Substitutions in a minibinder against an actinomycete acyl carrier protein

The starting design was a helical minibinder of 93 residues, modelled with its first two helices lying against an acyl carrier protein from Actinomycetes. All structures and binding effects described here were computed rather than measured.

Target sequence: MSTPITLTDLEDIMRRCAGEDETTSPLEQGPHEPFDELGYDSLALLETLNHIQRDYGVQISDDELDSAKTPRQLLDLVNRRLGVA

Starting design: SLSPEEYRRAAERLRNFILRIFRKYIGLMTEEELSLARRTDARLREYKETGDANLLYEALDFLAELEGSDNEDFRRDVREAERAIEKYLRENN

Computed backbone of the complex, before any changes:
């Protein structure tokens, strides 16, 4: 049984992909806010997803990603795939 | 013709289509190519907020620079992104 990824785990991954950019807001400050509003550009998000797929051995489809615009939505998506894997 | 809500959703679908292309190549882009991709997406996001067609023409300019990529598959997909923007412009202008 897989252990779910937390919001803290997601933020740690994003910081590694975006570098040490101190202009972004912590994900826990706005788990329902679009990533754009938290200061993460969409390309940094794509790098983050590339890392998640490698590190956890999951694949997330483009259709699934289209519906995951906030940290909460993305986290739920990733954890759902971990539970199916 | 489309309702205002349908036009807004069409603009979001256009942006997502192009982001899907960038996703496919995210680990393969050079630093310059990544910068161009970021600027392309920024224009698409601002277009969704403002409706200013000049932003779509600017996105086309950045995509044209991405056609200089050494990656043939990326060049082909960039042309598809350009066609998607051109189609959107024909249908909404």
């Amino acid at each position: 049984m897989s252990t779910p990824i937390t919001l803290t785990d997601l933020e740690d991954i994003m910081r590694r992909c975006a570098g040490e950019d101190e202009t972004t807001s912590p994900l826990e400050q706005g788990p329902h806010e679009p990533f754009d509003e938290l200061g993460y550009d969409s390309l940094a998000l794509l790098e983050t997803l590339n890392h998640i797929q490698r590190d956890y051995g999951v694949q997330i489809s483009d259709d699934e990603l289209d519906s995951a615009k906030t940290p909460r939505q993305l986290l739920d998506l990733v954890n759902r795939r971990l539970g199916v894997a | 013709s489309l309702s205002p809500e349908e036009y807004r959703r069409a603009a979001e679908r256009l942006r997502n289509f192009i982001l899907r292309i960038f996703r496919k190549y995210i680990g393969l882009m050079t630093e310059e190519e990544l910068s161009l991709a970021r600027r392309t997406d920024a224009r698409l996001r601002e277009y969704k907020e403002t409706g200013d067609a000049n932003l779509l023409y600017e996105a086309l300019d950045f995509l044209a620079e991405l056609e200089g990529s050494d990656n043939e598959d990326f060049r082909r997909d960039v042309r598809e992104a350009e066609r998607a923007i051109e189609k959107y412009l024909r249908e909404n202008n």

Along binder helix 1, L19, F22, R23 and I26 covered target S42, L43, L46, E47, N50 and L65. Binder E12, R15 and R20 formed salt bridges with target K69, D36 and the D63/D66 pair, respectively. From helix 2, binder L34, A37, R38 and D41 surrounded target L43, and R38 also paired with target D41 and E47. Each step modified the current lead, the best design up to that point, and all substitutions were in the binder.

In step 1, swapping in R45K gave a stronger predicted binder. Both arginine and lysine at this helix 2 position only grazed target D36, so the contacts did not explain the gain. The variant became the current lead.

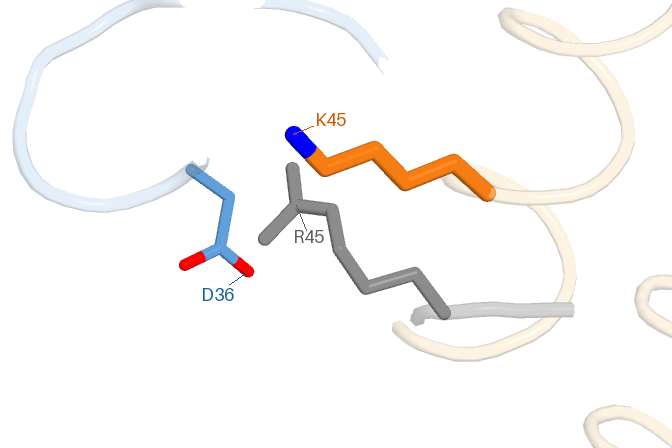
R45K near target D36, with the old side chain in gray, the new one in orange and target residues in blue. Throughout, dashed lines are the polar contacts of just the one model drawn; the text goes by what most predictions agree on, which may be fewer bonds.

In step 2, the predicted affinity conferred by F22Y roughly equalled that of the current lead. Either ring rested against target L43 from helix 1, and the added hydroxyl found no target partner. F22 was retained.

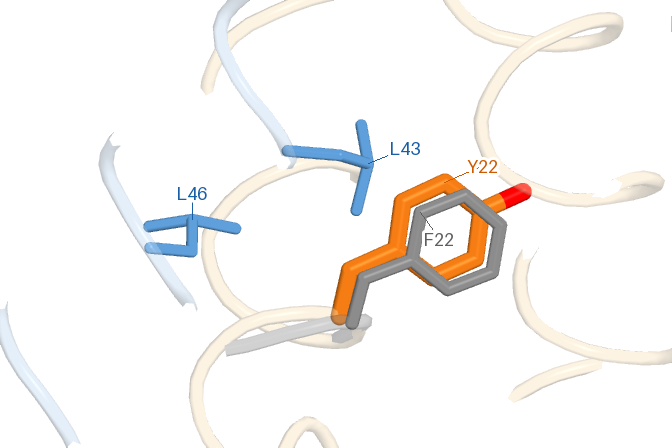
F22Y with target L43 and L46.

In step 3, the R23F/L34K variant was predicted to bind more avidly than the current lead. Binder R23 had lain across target L46 and L65 while making a salt bridge with D62 and hydrogen bonds to Q53 and the backbone of I60 and S61. Phenylalanine gave up these polar links and settled against target L46, L49 and L65, a leucine patch well suited to an aromatic ring. On helix 2, K34 kept the leucine's contact with target E47 and added a salt bridge to it.

Elsewhere, binder N16 met target D66, and binder D41 traded its contact with target L43 for a hydrogen bond to S42. Binder R20 lost its salt bridge to target D63, and R38 its hydrogen bond to the target C17 backbone. Both substitutions were carried forward, although their separate contributions were unknown.

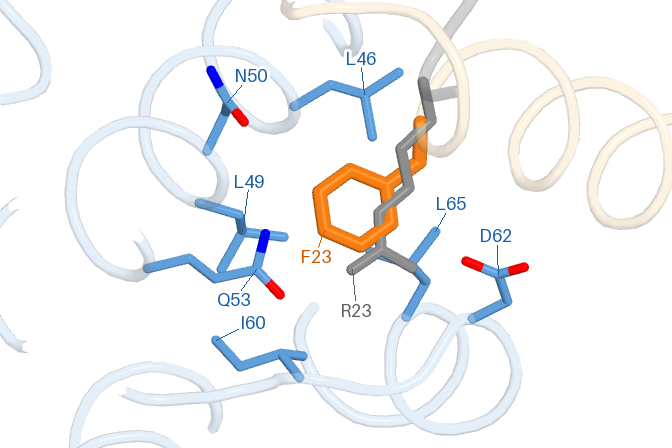
R23F with target L46, L49, N50, Q53, I60, D62 and L65.

In step 4, the A37K/K45L change was predicted to hurt severely, and the variant could not be placed reliably on the target. In the current lead, binder A37 sat against target L43, and K45 now formed a salt bridge with target D36. Crowding at the first site or loss of charge at the second could have been responsible. The pair was discarded.

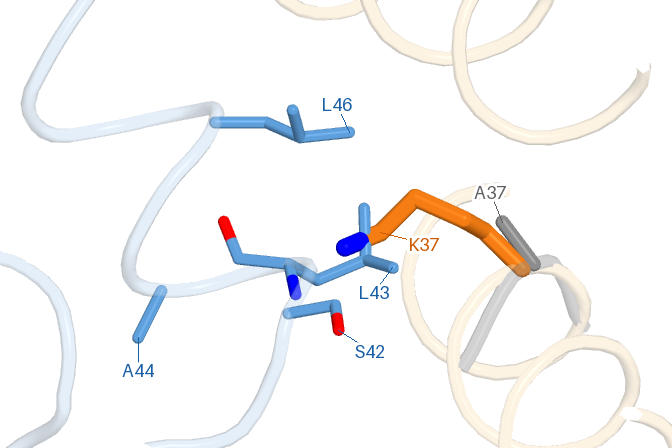
A37K laid onto the earlier design's pose, with target S42, L43, A44 and L46.

In step 5, swapping in N16K left predicted binding much like that of the current lead. Lysine touched target D66 from helix 1, as asparagine had, but formed no salt bridge despite its complementary charge. N16 was kept.

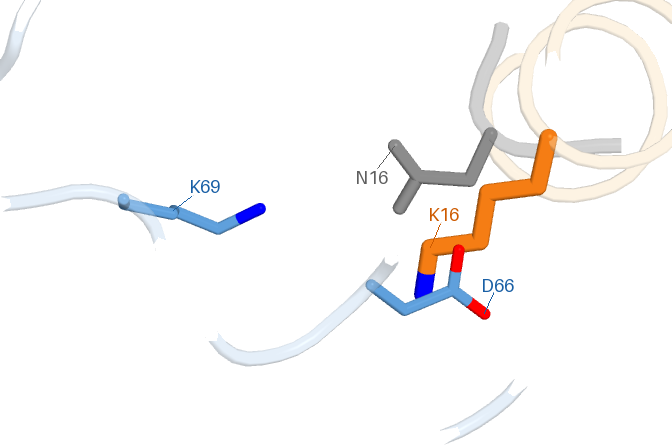
N16K with target D66 and K69.

In step 6, the predicted affinity conferred by F22W/I26Y trailed that of the current lead. Tryptophan, like F22 in this lead, only brushed target L46. Binder I26 had fitted against target L46, E47 and N50, whereas tyrosine exchanged N50 for L43 and hydrogen-bonded to E47. Binder K34 lost its hold on E47, perhaps displaced by the larger ring, and R15 traded its hydrogen bond with target S42 for a salt bridge with D36. Neither substitution was adopted.

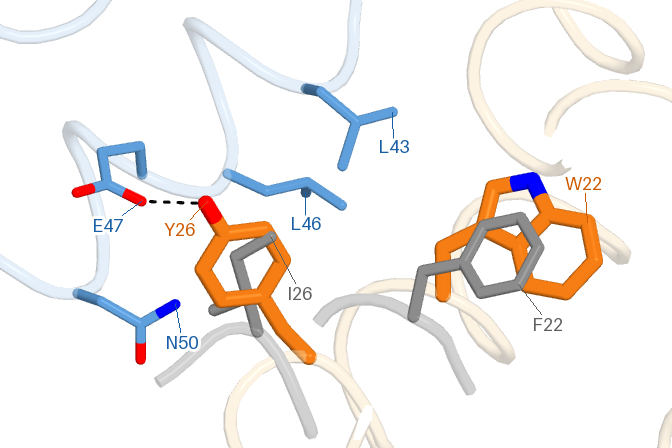
I26Y and F22W with target L43, L46, E47 and N50.

In step 7, the D41E variant was expected to bind about as well as the current lead. The longer acid preserved the hydrogen bond from helix 2 to target S42 and lay more closely against that serine. Either carboxylate apparently sufficed, and the binder kept D41.

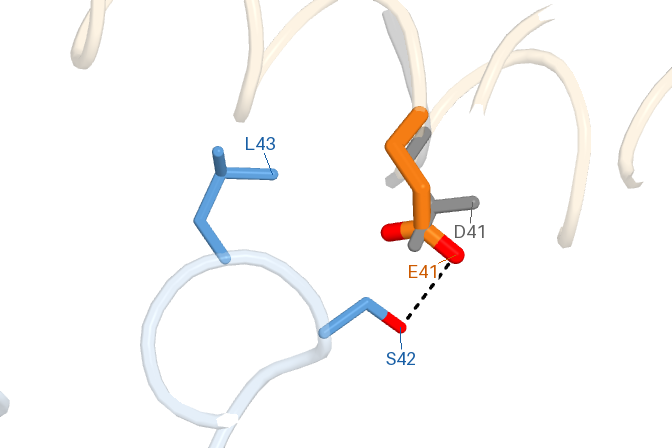
Binder D41E with target S42 and L43.

In step 8, the L19F/F23M change was predicted to do serious harm, leaving no trustworthy model of the complex. Binder L19 had rested on target S42, and F23 on the leucine patch. A ring at 19 may have been too bulky, or flexible methionine may have filled the patch less well than phenylalanine. The lead was unchanged.

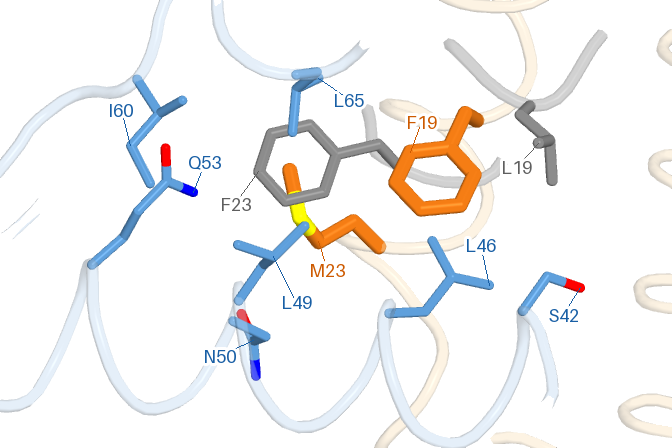
F23M and L19F with target S42, L46, L49, N50, Q53, I60 and L65.

In step 9, swapping in A37K alone gave a far weaker predicted binder, again without a dependable binding mode. This substitution was therefore sufficient for a loss like that in step 4, leaving the effect of K45L unknown. A long, charged side chain probably could not be accommodated where alanine met target L43, and it was not kept.

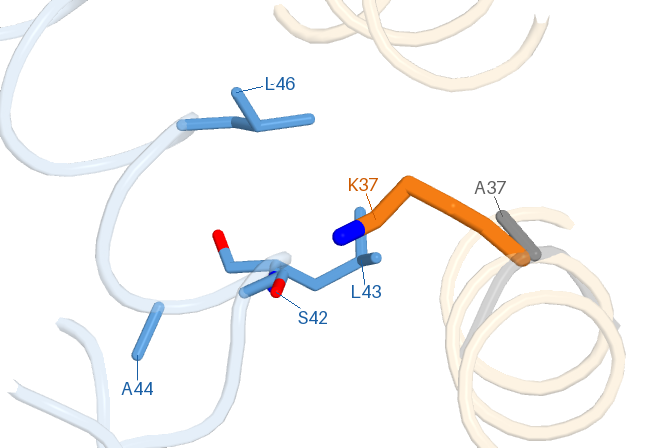
A37K laid onto the earlier design's pose, with target S42, L43, A44 and L46.

In step 10, the predicted affinity conferred by A37L fell far below that of the current lead, and the binding geometry was uncertain. Leucine should have suited target L43 chemically, yet it fared as badly as lysine. Size was thus the likelier constraint, and A37 stayed.

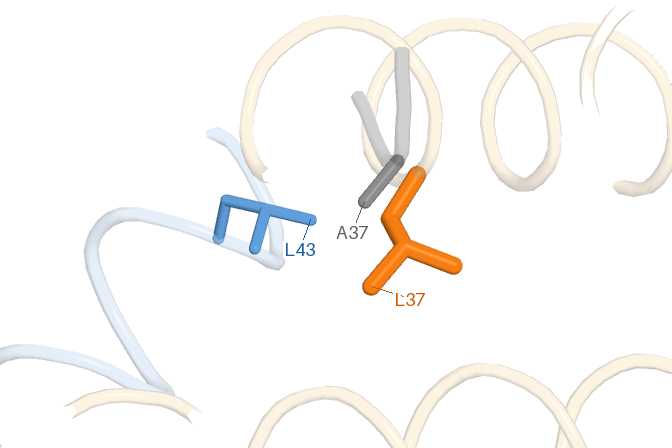
A37L laid onto the earlier design's pose, with target L43.

In step 11, the R15Y/F23V variant was predicted to bind far less avidly than the current lead, with no well-defined placement. It removed the arginine that hydrogen-bonded from helix 1 to target S42, and put a short, branched residue where F23 had reached target L46, L49 and L65. Either could have undermined the interface, and both were dropped.

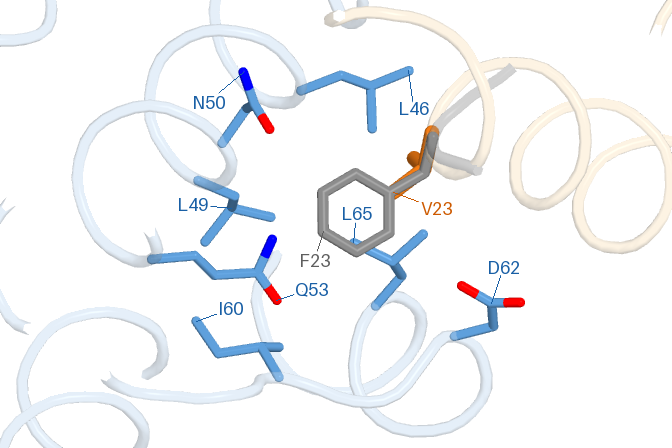
F23V laid onto the earlier design's pose, with target L46, L49, N50, Q53, I60, D62 and L65.

In step 12, the N16Y/R20A change seemed to do little to predicted binding. Tyrosine extended the contact at position 16 from target D66 to L65 and K69. Alanine at 20 still touched target D62 but lacked the arginine's salt bridge to D66. A gain may have offset a loss, or neither may have mattered much. The lead was retained.

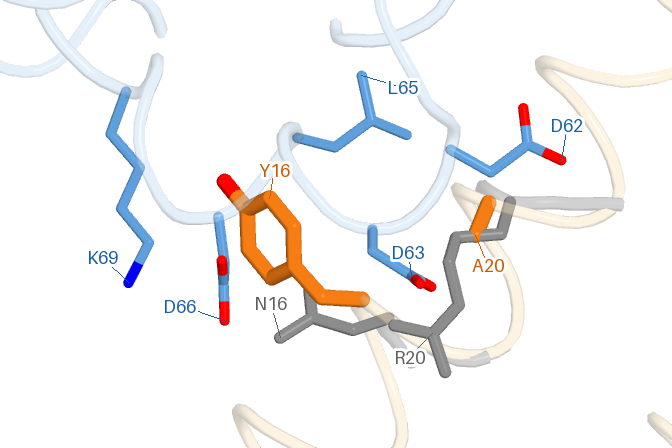
N16Y and R20A with target D62, D63, L65, D66 and K69.

In step 13, swapping in N16M/K24R produced a stronger predicted binder. Methionine shifted the contact at position 16 from target D66 to L65, plausibly extending the nonpolar cover beside binder F23. Further along helix 1, K24 had had no consistent partner, whereas arginine formed a salt bridge with target D62. Neither was tested alone, and both entered the current lead.

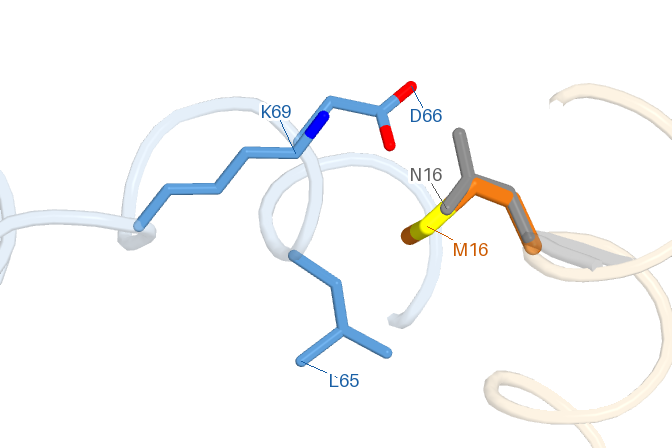
N16M with target L65, D66 and K69.

In step 14, the predicted affinity conferred by N71D/Y88F was on a par with that of the current lead. Binder position 71 lay in a loop and 88 in helix 4, and neither engaged the target steadily before or after. The substitutions were not kept.

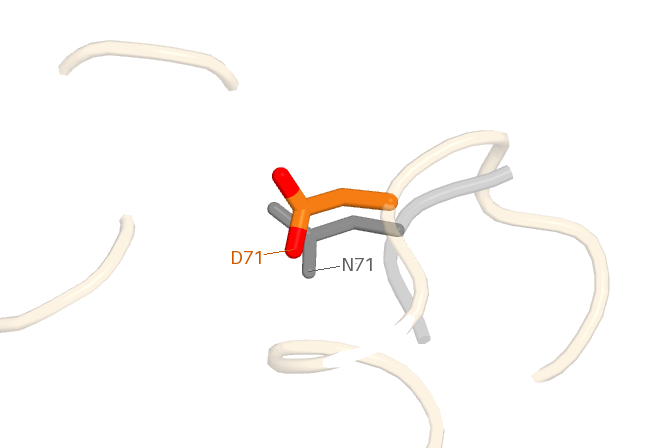
N71D, with no target residue close enough to be drawn.

In step 15, the R9E variant was expected to bind much as the current lead did. Neither residue at this early helix 1 position made lasting contact with the target, which probably explained why reversing the charge mattered so little. R9 remained.

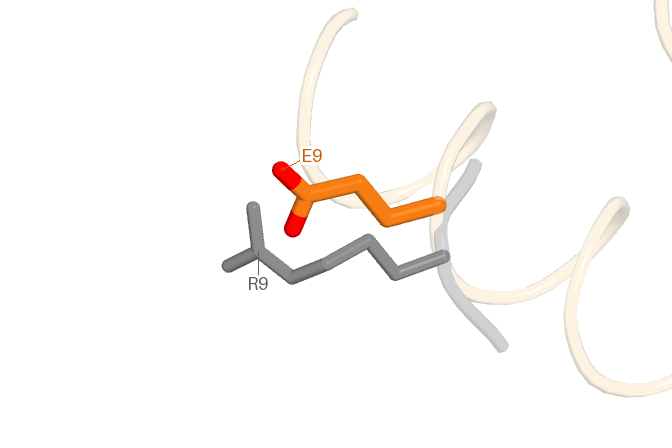
R9E, with no target residue close enough to be drawn.

In step 16, the L19F/F23L change was predicted to hurt greatly. F19 left target S42 for L45, L46 and L65. L23 kept target L46, L49 and L65 but missed I60 and D62, which F23 also reached in the current lead. Binder R15, R24 and A37 lost their links to target S42, D62 and L43, respectively, suggesting that the new nonpolar contacts came at the cost of the overall fit. As in step 8, the effects at 19 and 23 could not be separated, and the pair was rejected.

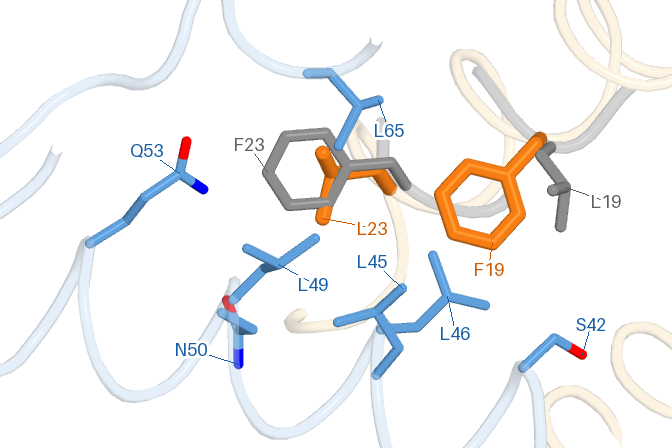
F23L and L19F with target S42, L45, L46, L49, N50, Q53 and L65.

In step 17, swapping in Y7D/N92V left predicted binding essentially unchanged. These positions, in binder helices 1 and 4, had no stable target contacts with either set of side chains. The lead stood.

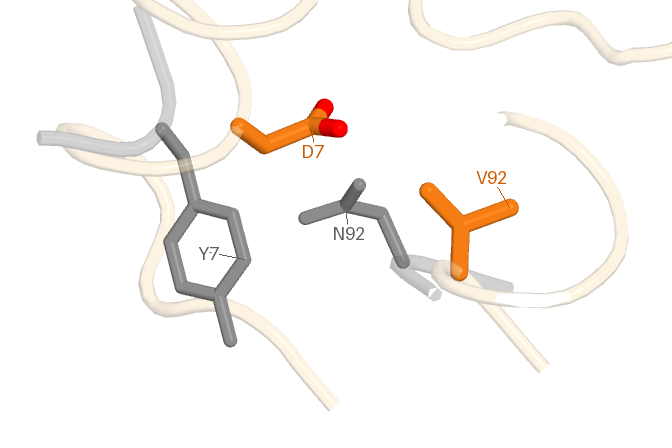
Y7D and N92V, with no target residue close enough to be drawn.

In step 18, the predicted affinity conferred by R24K/I26L trailed that of the current lead by a wide margin. Returning to lysine removed the salt bridge to target D62. Leucine at 26 kept target L46 and E47 but lost N50, as tyrosine had in step 6, and binder F23 lost touch with target I60. Both the arginine's reach and the isoleucine's shape may have mattered. Neither substitution was carried forward.

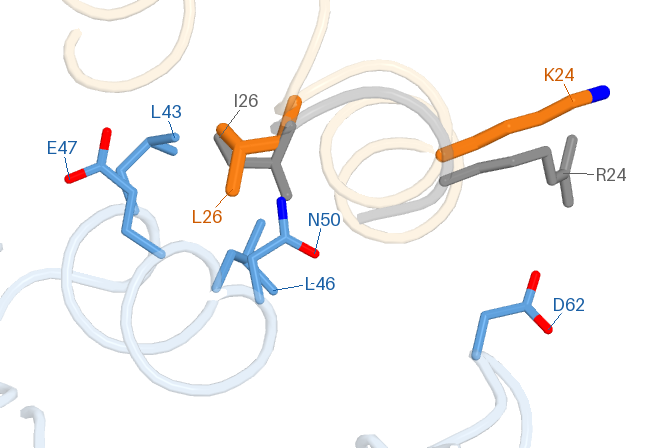
I26L and R24K with target L43, L46, E47, N50 and D62.

The best design overall was the lead from step 13, carrying N16M, R23F, K24R, L34K and R45K. Its interface was modelled with confidence, and it was predicted to bind far better than the starting design.

Final design: SLSPEEYRRAAERLRMFILRIFFRYIGLMTEEEKSLARRTDARLKEYKETGDANLLYEALDFLAELEGSDNEDFRRDVREAERAIEKYLRENN

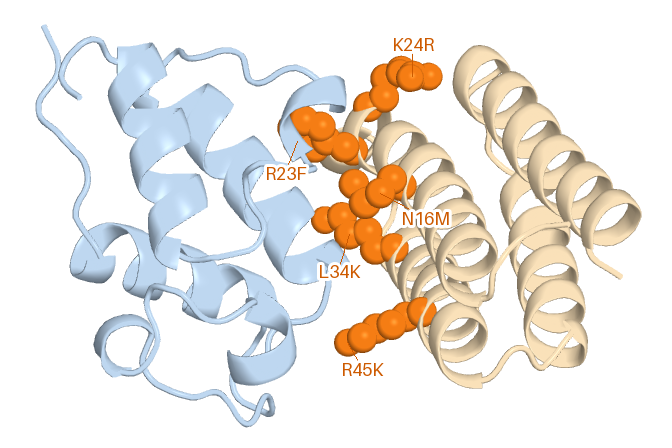
The final complex, with the target in pale blue, the binder in pale orange and side chains that differ from the start as orange spheres.

Taken together, the predictions favored a closely fitted nonpolar center with a largely basic rim. At the center, binder F23 covered target L46, L49, I60 and L65, flanked by M16 on L65, L19 on S42, and I26 on L46, E47 and N50. Binder position 37, facing target L43, favored the small side chain of alanine. Around the rim, binder R20 paired with target D66, R24 with D62, K34 with E47, R38 with D41 and E47, and K45 with D36. Binder E12 complemented target K69, while binder R15 and an acid at 41 hydrogen-bonded to target S42.

The clearest thing to avoid was a larger residue at binder position 37, whether charged or nonpolar. The predictions also disfavored variants with a ring at 19, an aliphatic residue or methionine at 23, or a replacement for I26, although each of these was tested only alongside another substitution. Substitutions away from the interface brought no predicted benefit.